The starting design is a nanobody of 114 residues, and its target is mannose-6-phosphate isomerase. The modelling cannot settle on where this binder sits, so at the outset there is no interface to inspect. All structures and binding outcomes here come from computation, not measurement.

Target sequence: MKRNHLLTTGALCLALAAASCCRQAPAPQAKASAEPVSLKDHGAEPTVLNIESHTLANENFRTALWTGSNLQVTLMAIPAGGDVGLEQHHDIDQFLRVEEGTARVMMGDSEDNLDFVREVSDDYAILVPAGKWHNIVNTGDKPLKIYSIYAPAEHPHGTVHKTRQEAMEAEHHH

Starting binder sequence: QVQLQESGGGLVQAGGSLRLSCAASGSTISSNIAGWYRQAPGKQREFVAISYKTSIDYAGSVKGRFTISRDNAKNTVYLQMNSLEPEDTAVYYCNVYKGSTNYWGQGTQVTVSA

Backbone model:
Amino acid sequence: MKRNHLLTTGALCLALAAASCCRQAPAPQAKASAEPVSLKDHGAEPTVLNIESHTLANENFRTALWTGSNLQVTLMAIPAGGDVGLEQHHDIDQFLRVEEGTARVMMGDSEDNLDFVREVSDDYAILVPAGKWHNIVNTGDKPLKIYSIYAPAEHPHGTVHKTRQEAMEAEHHH
Amino acid sequence: QVQLQESGGGLVQAGGSLRLSCAASGSTISSNIAGWYRQAPGKQREFVAISYKTSIDYAGSVKGRFTISRDNAKNTVYLQMNSLEPEDTAVYYCNVYKGSTNYWGQGTQVTVSA
Repeated sequence: MKRNHLLTTGALCLALAAASCCRQAPAPQAKASAEPVSLKDHGAEPTVLNIESHTLANENFRTALWTGSNLQVTLMAIPAGGDVGLEQHHDIDQFLRVEEGTARVMMGDSEDNLDFVREVSDDYAILVPAGKWHNIVNTGDKPLKIYSIYAPAEHPHGTVHKTRQEAMEAEHHH
Repeated sequence: QVQLQESGGGLVQAGGSLRLSCAASGSTISSNIAGWYRQAPGKQREFVAISYKTSIDYAGSVKGRFTISRDNAKNTVYLQMNSLEPEDTAVYYCNVYKGSTNYWGQGTQVTVSA
């Protein structure tokens, strides 16, 4: 976060500030070549991919990316004003990582008492133990981009939910 | 069916203080998660403070300077902002989470001049 352009100058900085502004052209960023993005469930095949690029490219509420015998990777995009949905997975631990955005994480032992409350943003990990009620709410004004790992798999191979409504209609969890 | 109205924003010099209020109507919020968020121009909305039961948390950038509190009799959440810095300039939004719904106020502008 950069907030260093407030003009608080009192006196003689104008000439020097103008010269400094001329020298502050945006620097070109040296970036590695972007890897190709393939938003399909790669199944249980050996797979290496850039998870950030795939997570940022995903626009579906949920996209299964890799489904194996003992874990499943999904990508999620949660629109502004939205959430993942209050849910519980009895026999599944879940890992989530925020790649872009800000969110409120809520967890608890009952759906009426989510007393573990934390705010997260880029690069935060969220670990949800089996049986814990939880929700993740987008508190920003842009899409929240996250990826999730279920251990074991929660959704059928190749699952795509374009919207939260599709996900809620497809899922039965209590 | 919670409606939120923020107030108390304004222009203040660096080092000054402001107290923001968020009056809730339509439903009691004393048992609900409530918080403050802010958004500077061209930036993503960011977390400031959150209160739920006895749990209170702050963004690192405001910890020690800002205090969230409640008056449940008035159904109101406050943000006391001390030692304000120009970097605190933003629209401040109140948020309440109730019944799996996030309710947001329309925001109040805080401007901190050097």

Residues are numbered sequentially along each chain, not by an antibody scheme. Every change is made to the binder, and each step is compared with the template, the best design up to that point.

## Step 1: Y52W and Y97W

With the template as the point of comparison, the predicted outcome for Y52W and Y97W is a loss. The changes put larger aromatic rings into CDR2 and CDR3. The binder has no reliable placement before or after, so contacts cannot explain the result.

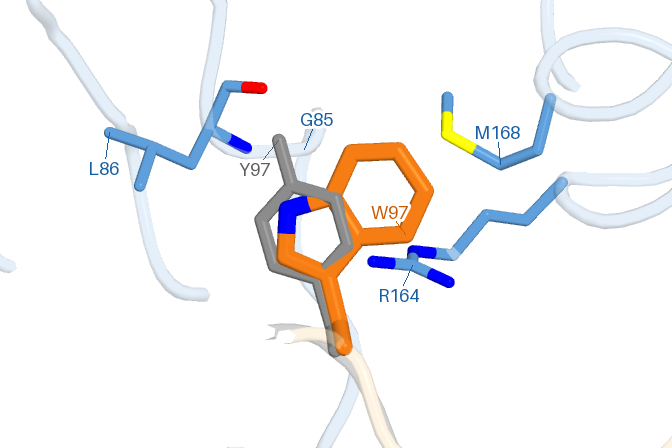
Y97W with target G85, L86, R164 and M168, the old binder laid onto the new pose; in close-ups the old side chain is gray, the new one orange and target residues blue. These views use one predicted model apiece and draw its polar contacts as dashes; the description keeps to bonds found in a majority of the models.

## Step 2: Y52K and Y97S

Y52K and Y97S are evaluated together, and the computed call is unfavorable. The same tyrosines now give way to a flexible positive side chain and a small polar one. The binder's position remains uncertain, and neither change is kept.

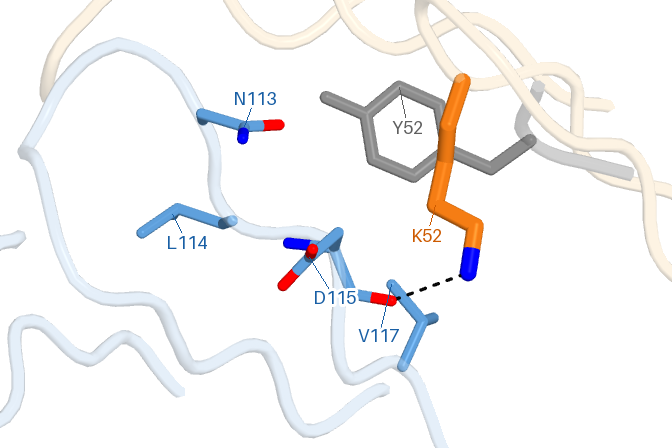
Y52K with target N113, L114, D115 and V117.

## Step 3: Y52G and N95Q

Y52G and N95Q on the binder send predicted binding down. Glycine removes the side chain at 52, while glutamine lengthens an amide in CDR3. Again there are no dependable contacts to interpret.

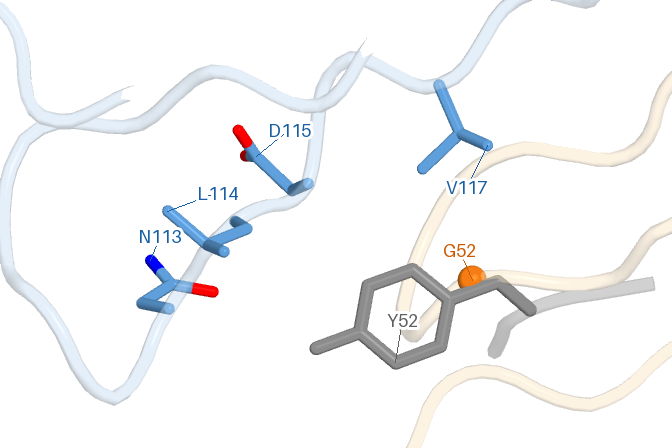
Y52G with target N113, L114, D115 and V117.

## Step 4: K53R and N102S

K53R and N102S render the modelled binder less sticky toward the target. The first keeps a positive charge in CDR2, and the second shortens a polar side chain in CDR3. No clear binding mode emerges, and the starting design remains the template.

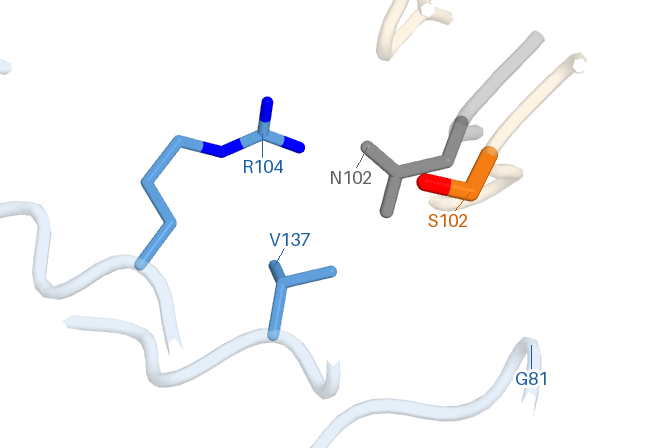
N102S with target G81, R104 and V137.

## Step 5: Y52S and S55N

Following Y52S and S55N, the target is expected to be bound better than by the template. The binder now has a definite position. In CDR2, S52 rests against target D115, a loop residue, and hydrogen-bonds to its backbone, while N55 only grazes target D115, F116 and V117.

Serine is small enough to approach a backbone closely and, unlike glycine, offers a hydroxyl when it gets there. That may be why it suits this spot, though the two changes share the credit. Both go into the template.

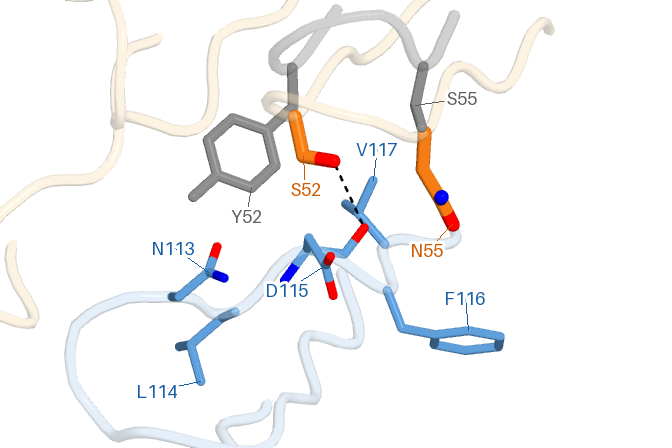
Y52S and S55N with target N113, L114, D115, F116 and V117.

## Step 6: N95Y and Y97E

Against the new template, the predicted result of N95Y and Y97E is a large loss. Beforehand, binder N95 hydrogen-bonds to target R104, and binder Y97 lies against target M106, L114 and V137 while hydrogen-bonding to N135. Afterward, the binder cannot be placed reliably.

Burying a charged glutamate among those hydrophobic residues would be costly, and tyrosine may be too bulky at 95. Either could account for the drop.

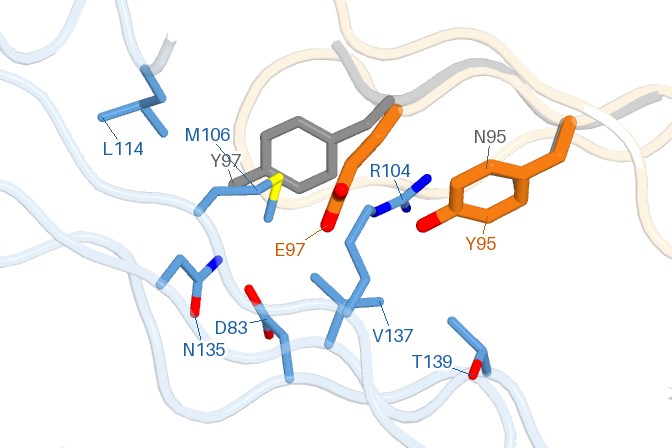
Y97E and N95Y, laid onto the earlier design's pose, with target D83, R104, M106, L114, N135, V137 and T139.

## Step 7: N102Q

N102Q is assessed alone, and the computed verdict is strongly unfavorable. Binder N102 hydrogen-bonds to R104, on a strand of the target, but with Q102 the whole arrangement becomes uncertain. Glutamine carries the same amide one methylene farther out, which suggests that reach matters here.

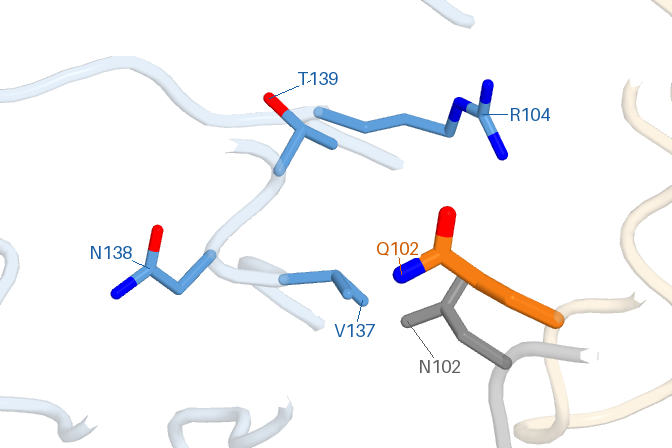
N102Q with target R104, V137, N138 and T139.

## Step 8: N55Y and N102E

With N55Y and N102E on the binder, predicted binding falls sharply. In the template, N55 brushes target D115 through V117 and N102 bonds to target R104. The variant has no settled position.

Glutamate might seem a natural partner for arginine, but it is as long as the glutamine of step 7. The new ring at 55 could also be responsible, so this step cannot judge the charge by itself.

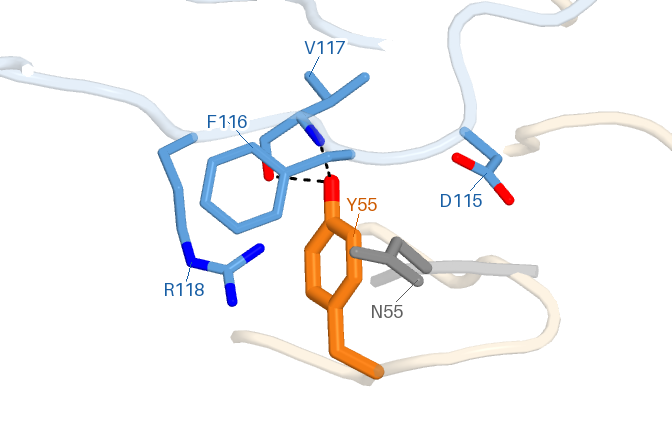
N55Y with target D115, F116, V117 and R118.

## Step 9: I50Y and N55W

I50Y and N55W make the binder much less sticky in the model. Binder I50 starts out nestled against target R104 and V117, with N55 just reaching the D115 to V117 stretch. With aromatic rings at both CDR2 positions, a reliable placement disappears. Crowding is a plausible cause, since a light contact does not guarantee room for a large side chain.

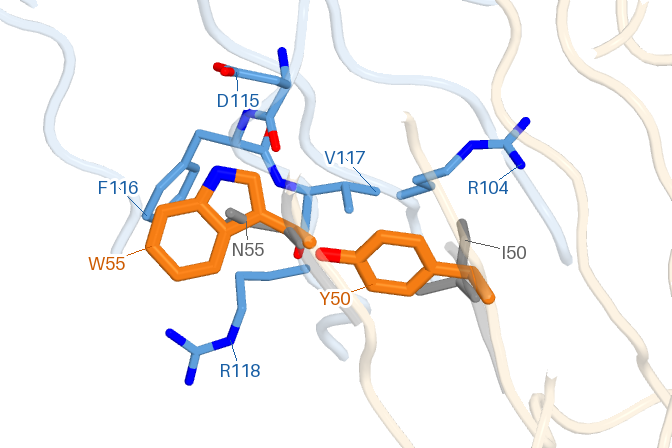
I50Y and N55W, laid onto the earlier design's pose, with target R104, D115, F116, V117 and R118.

## Step 10: T54E

After T54E, the target is predicted to be bound far worse than by the template. Binder T54, in CDR2, hydrogen-bonds to target D115, whereas the E54 variant finds no dependable position. The likely reason is that a short hydrogen-bond donor has been replaced by a longer, negative side chain that aspartate repels.

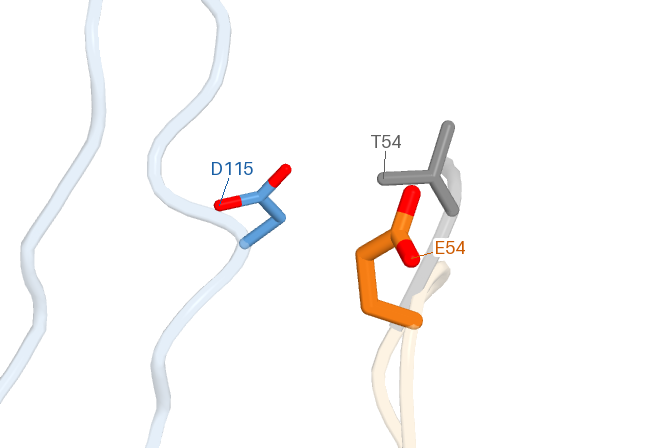
T54E with target D115.

## Step 11: I33T and D57E

Relative to the template, the computed outcome for I33T and D57E is a loss. Binder I33, in CDR1, lies against target M106 and L114, but the more polar T33 meets R104 instead. E57, like D57, only skims target V117, R118 and E119.

Elsewhere, binder S52 loses its hold on target D115, T54 shifts its hydrogen bond to that residue's backbone, and binder W104 comes against target T139. Giving up hydrophobic contact at 33 may contribute to the loss, though the change is not isolated.

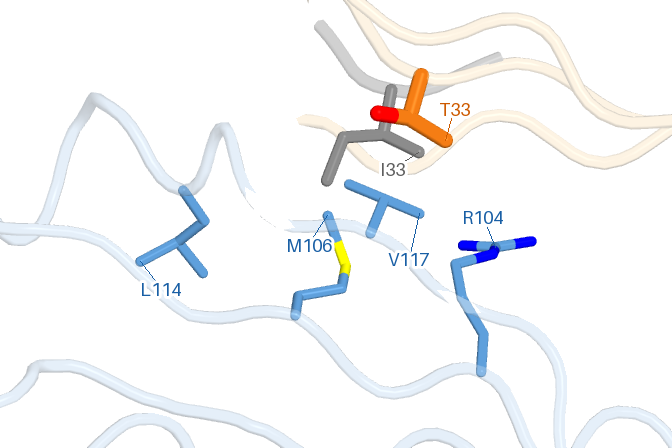
I33T with target R104, M106, L114 and V117.

## Step 12: N102D

N102D is evaluated by itself, and the prediction is strongly favorable. The hydrogen bond from binder N102 to target R104 becomes a salt bridge. Aspartate has nearly the shape of asparagine, so it probably adds charge attraction while keeping the reach that fits. This reading agrees with the poorer showing of the variants carrying serine, glutamine or glutamate here. D102 joins the template.

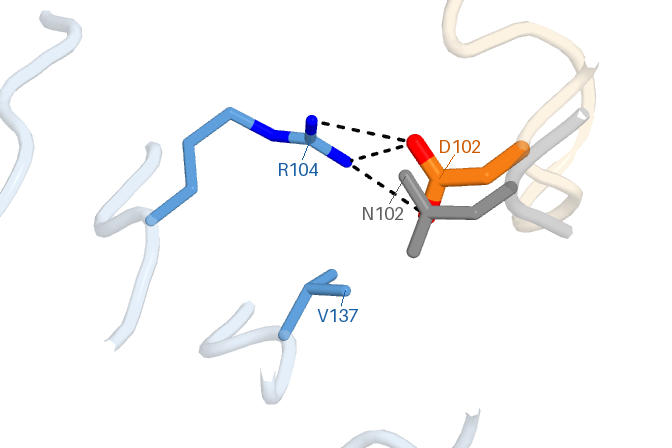
N102D with target R104 and V137.

## Step 13: I33T and S52T

I33T and S52T on the binder take predicted binding far below the template. In the updated template, I33 contacts target M106 and V117, and S52 hydrogen-bonds to the backbone and side chain of target D115. T33 makes no lasting contact, and T52 still touches D115 but no longer bonds to it.

The binder also loses the T54 backbone bond to target D115 and the hold of N55 on target V117. New contacts, from binder Y37 to target R104 and binder D102 to target V137, do not compensate. Threonine's extra methyl at 52 may disturb a close fit, but I33T was also part of the loss in step 11.

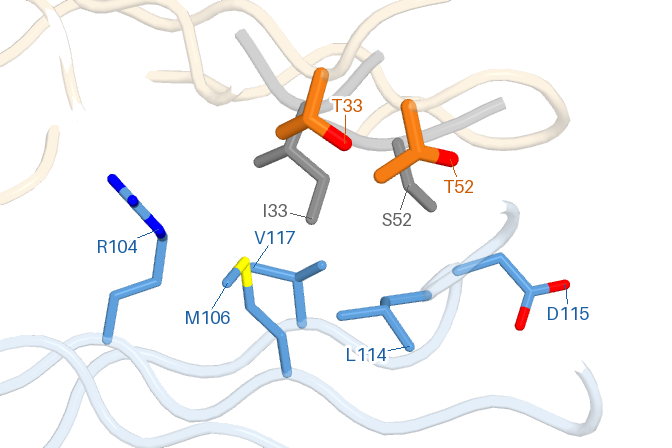
S52T and I33T with target R104, M106, L114, D115 and V117.

## Step 14: N55S and Y97N

N55S and Y97N leave the binder with much less predicted grip on the target. S55 keeps the hydrogen bonds that N55 makes to target R118 and the V117 backbone, but stops pressing against V117. Binder Y97 spans target R104, M106 and V137 and bonds to N135, while N97 reaches only M106.

Binder S52 and T54 also give up bonding to target D115, although T54 gains packing there and binder Y37 bonds to target R104. The missing ring looks like the larger cost, but the pair cannot be separated.

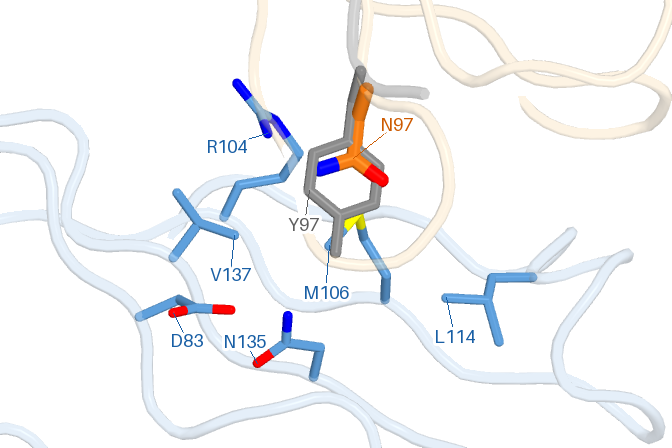
Y97N with target D83, R104, M106, L114, N135 and V137.

## Step 15: T54P and D57N

Following T54P and D57N, the target is expected to be bound much more weakly. Binder T54 hydrogen-bonds to target D115 through both backbone and side chain. Proline has neither a backbone NH nor a hydroxyl, and P54 drifts out of regular contact. Binder D57 lies against target R118 and bonds to the E119 backbone, whereas N57 bonds to the V117 backbone.

The binder also loses hydrogen bonds from R45, S52 and N55, to target T139, D115 and V117 respectively. It gains others, from Y37 to target R104 and from N55 to the D115 backbone. Losing the donors at 54 and the negative charge near R118 could both matter.

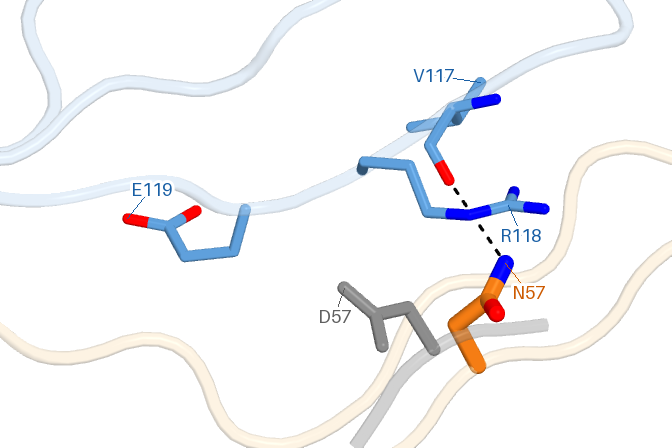
D57N with target V117, R118 and E119.

## Step 16: I50V and T101V

Compared with the template, the predicted outcome for I50V and T101V is a gain. Binder I50 touches target R104 and V117, and the smaller V50 keeps only V117. Position 101, in CDR3, has no persistent target contact as either threonine or valine. Valine at 50 might leave R104 more room, but the contacts do not really explain the gain. Both changes are carried forward.

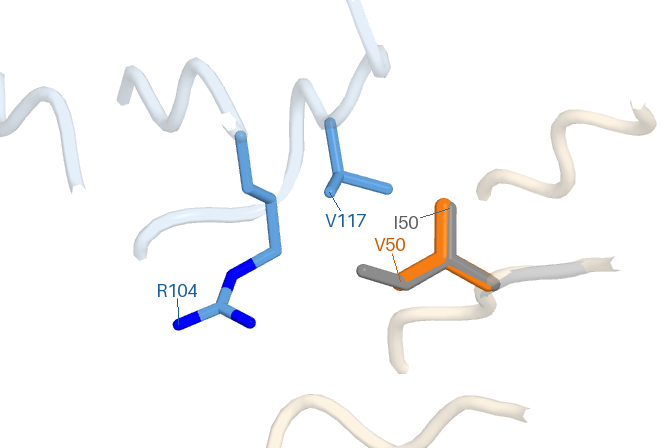
I50V with target R104 and V117.

## Step 17: I33P and Y97W

I33P and Y97W are assessed together, and the computed call is strongly unfavorable. P33 still touches target M106 but trades L114 for V117. W97 keeps target M106 and V137 and adds L114, yet loses the tyrosine's contact with R104 and its hydrogen bond to N135.

In CDR2, S52 and T54 lose bonding to target D115. The binder gains a bond from Y37 to target R104, and packing from S52 against V117 and from K53 against D115. A bulkier ring or a stiffer CDR1 may shift the binder, and the new contacts appear to be a poor exchange.

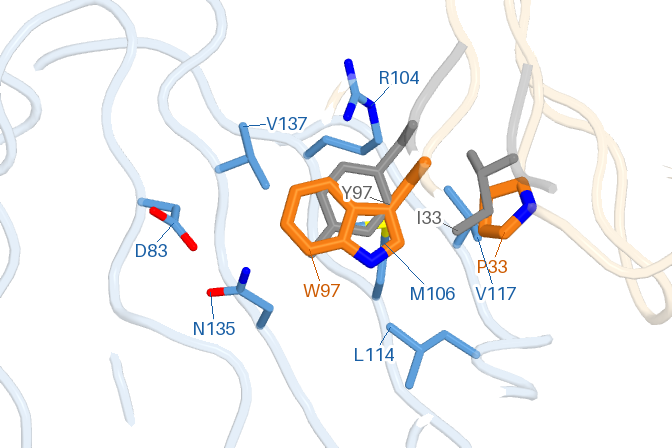
Y97W and I33P with target D83, R104, M106, L114, V117, N135 and V137.

## The resulting design

The best design overall comes from step 16 and carries I50V, Y52S, S55N, T101V and N102D. It is predicted to bind far better than the start, with a confidently modelled interface.

Final binder sequence: QVQLQESGGGLVQAGGSLRLSCAASGSTISSNIAGWYRQAPGKQREFVAVSSKTNIDYAGSVKGRFTISRDNAKNTVYLQMNSLEPEDTAVYYCNVYKGSVDYWGQGTQVTVSA

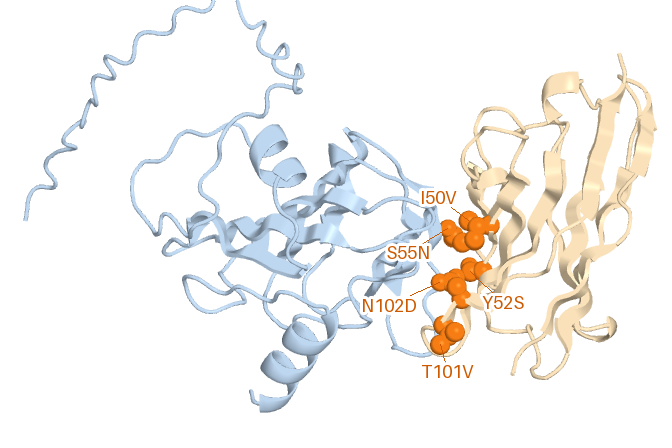
The whole final complex, with the target pale blue, the binder pale orange and side chains that differ from the start as orange spheres.

## What this target wants

The predictions favor a short acidic side chain at binder position 102, where aspartate forms a salt bridge with target R104 and binder N95 adds a hydrogen bond. This is the only gain traced to a single change.

At target D115, they favor small hydroxyl side chains, namely binder S52 and T54. Alongside, binder V50 and N55 cover target V117, N55 bonds to R118, and D57 meets R118 and the E119 backbone.

Around target M106, they favor hydrophobic cover. Binder I33 contacts M106 and L114, while binder Y97 lies across R104, M106 and V137 and bonds to N135. The framework extends the interface, with binder Y37 against target E119 and T139, F47 against E119, and Q44 against D141.

The clearest things to avoid are a longer amide at 102 and a negative charge at 54. Evidence from paired changes also argues against aromatic bulk at 50, 52, 55 or 95, proline at 33 or 54, and replacing I33, D57 or Y97. Overall, the predictions favor compact, well-matched side chains that preserve the bonding to target R104 and D115.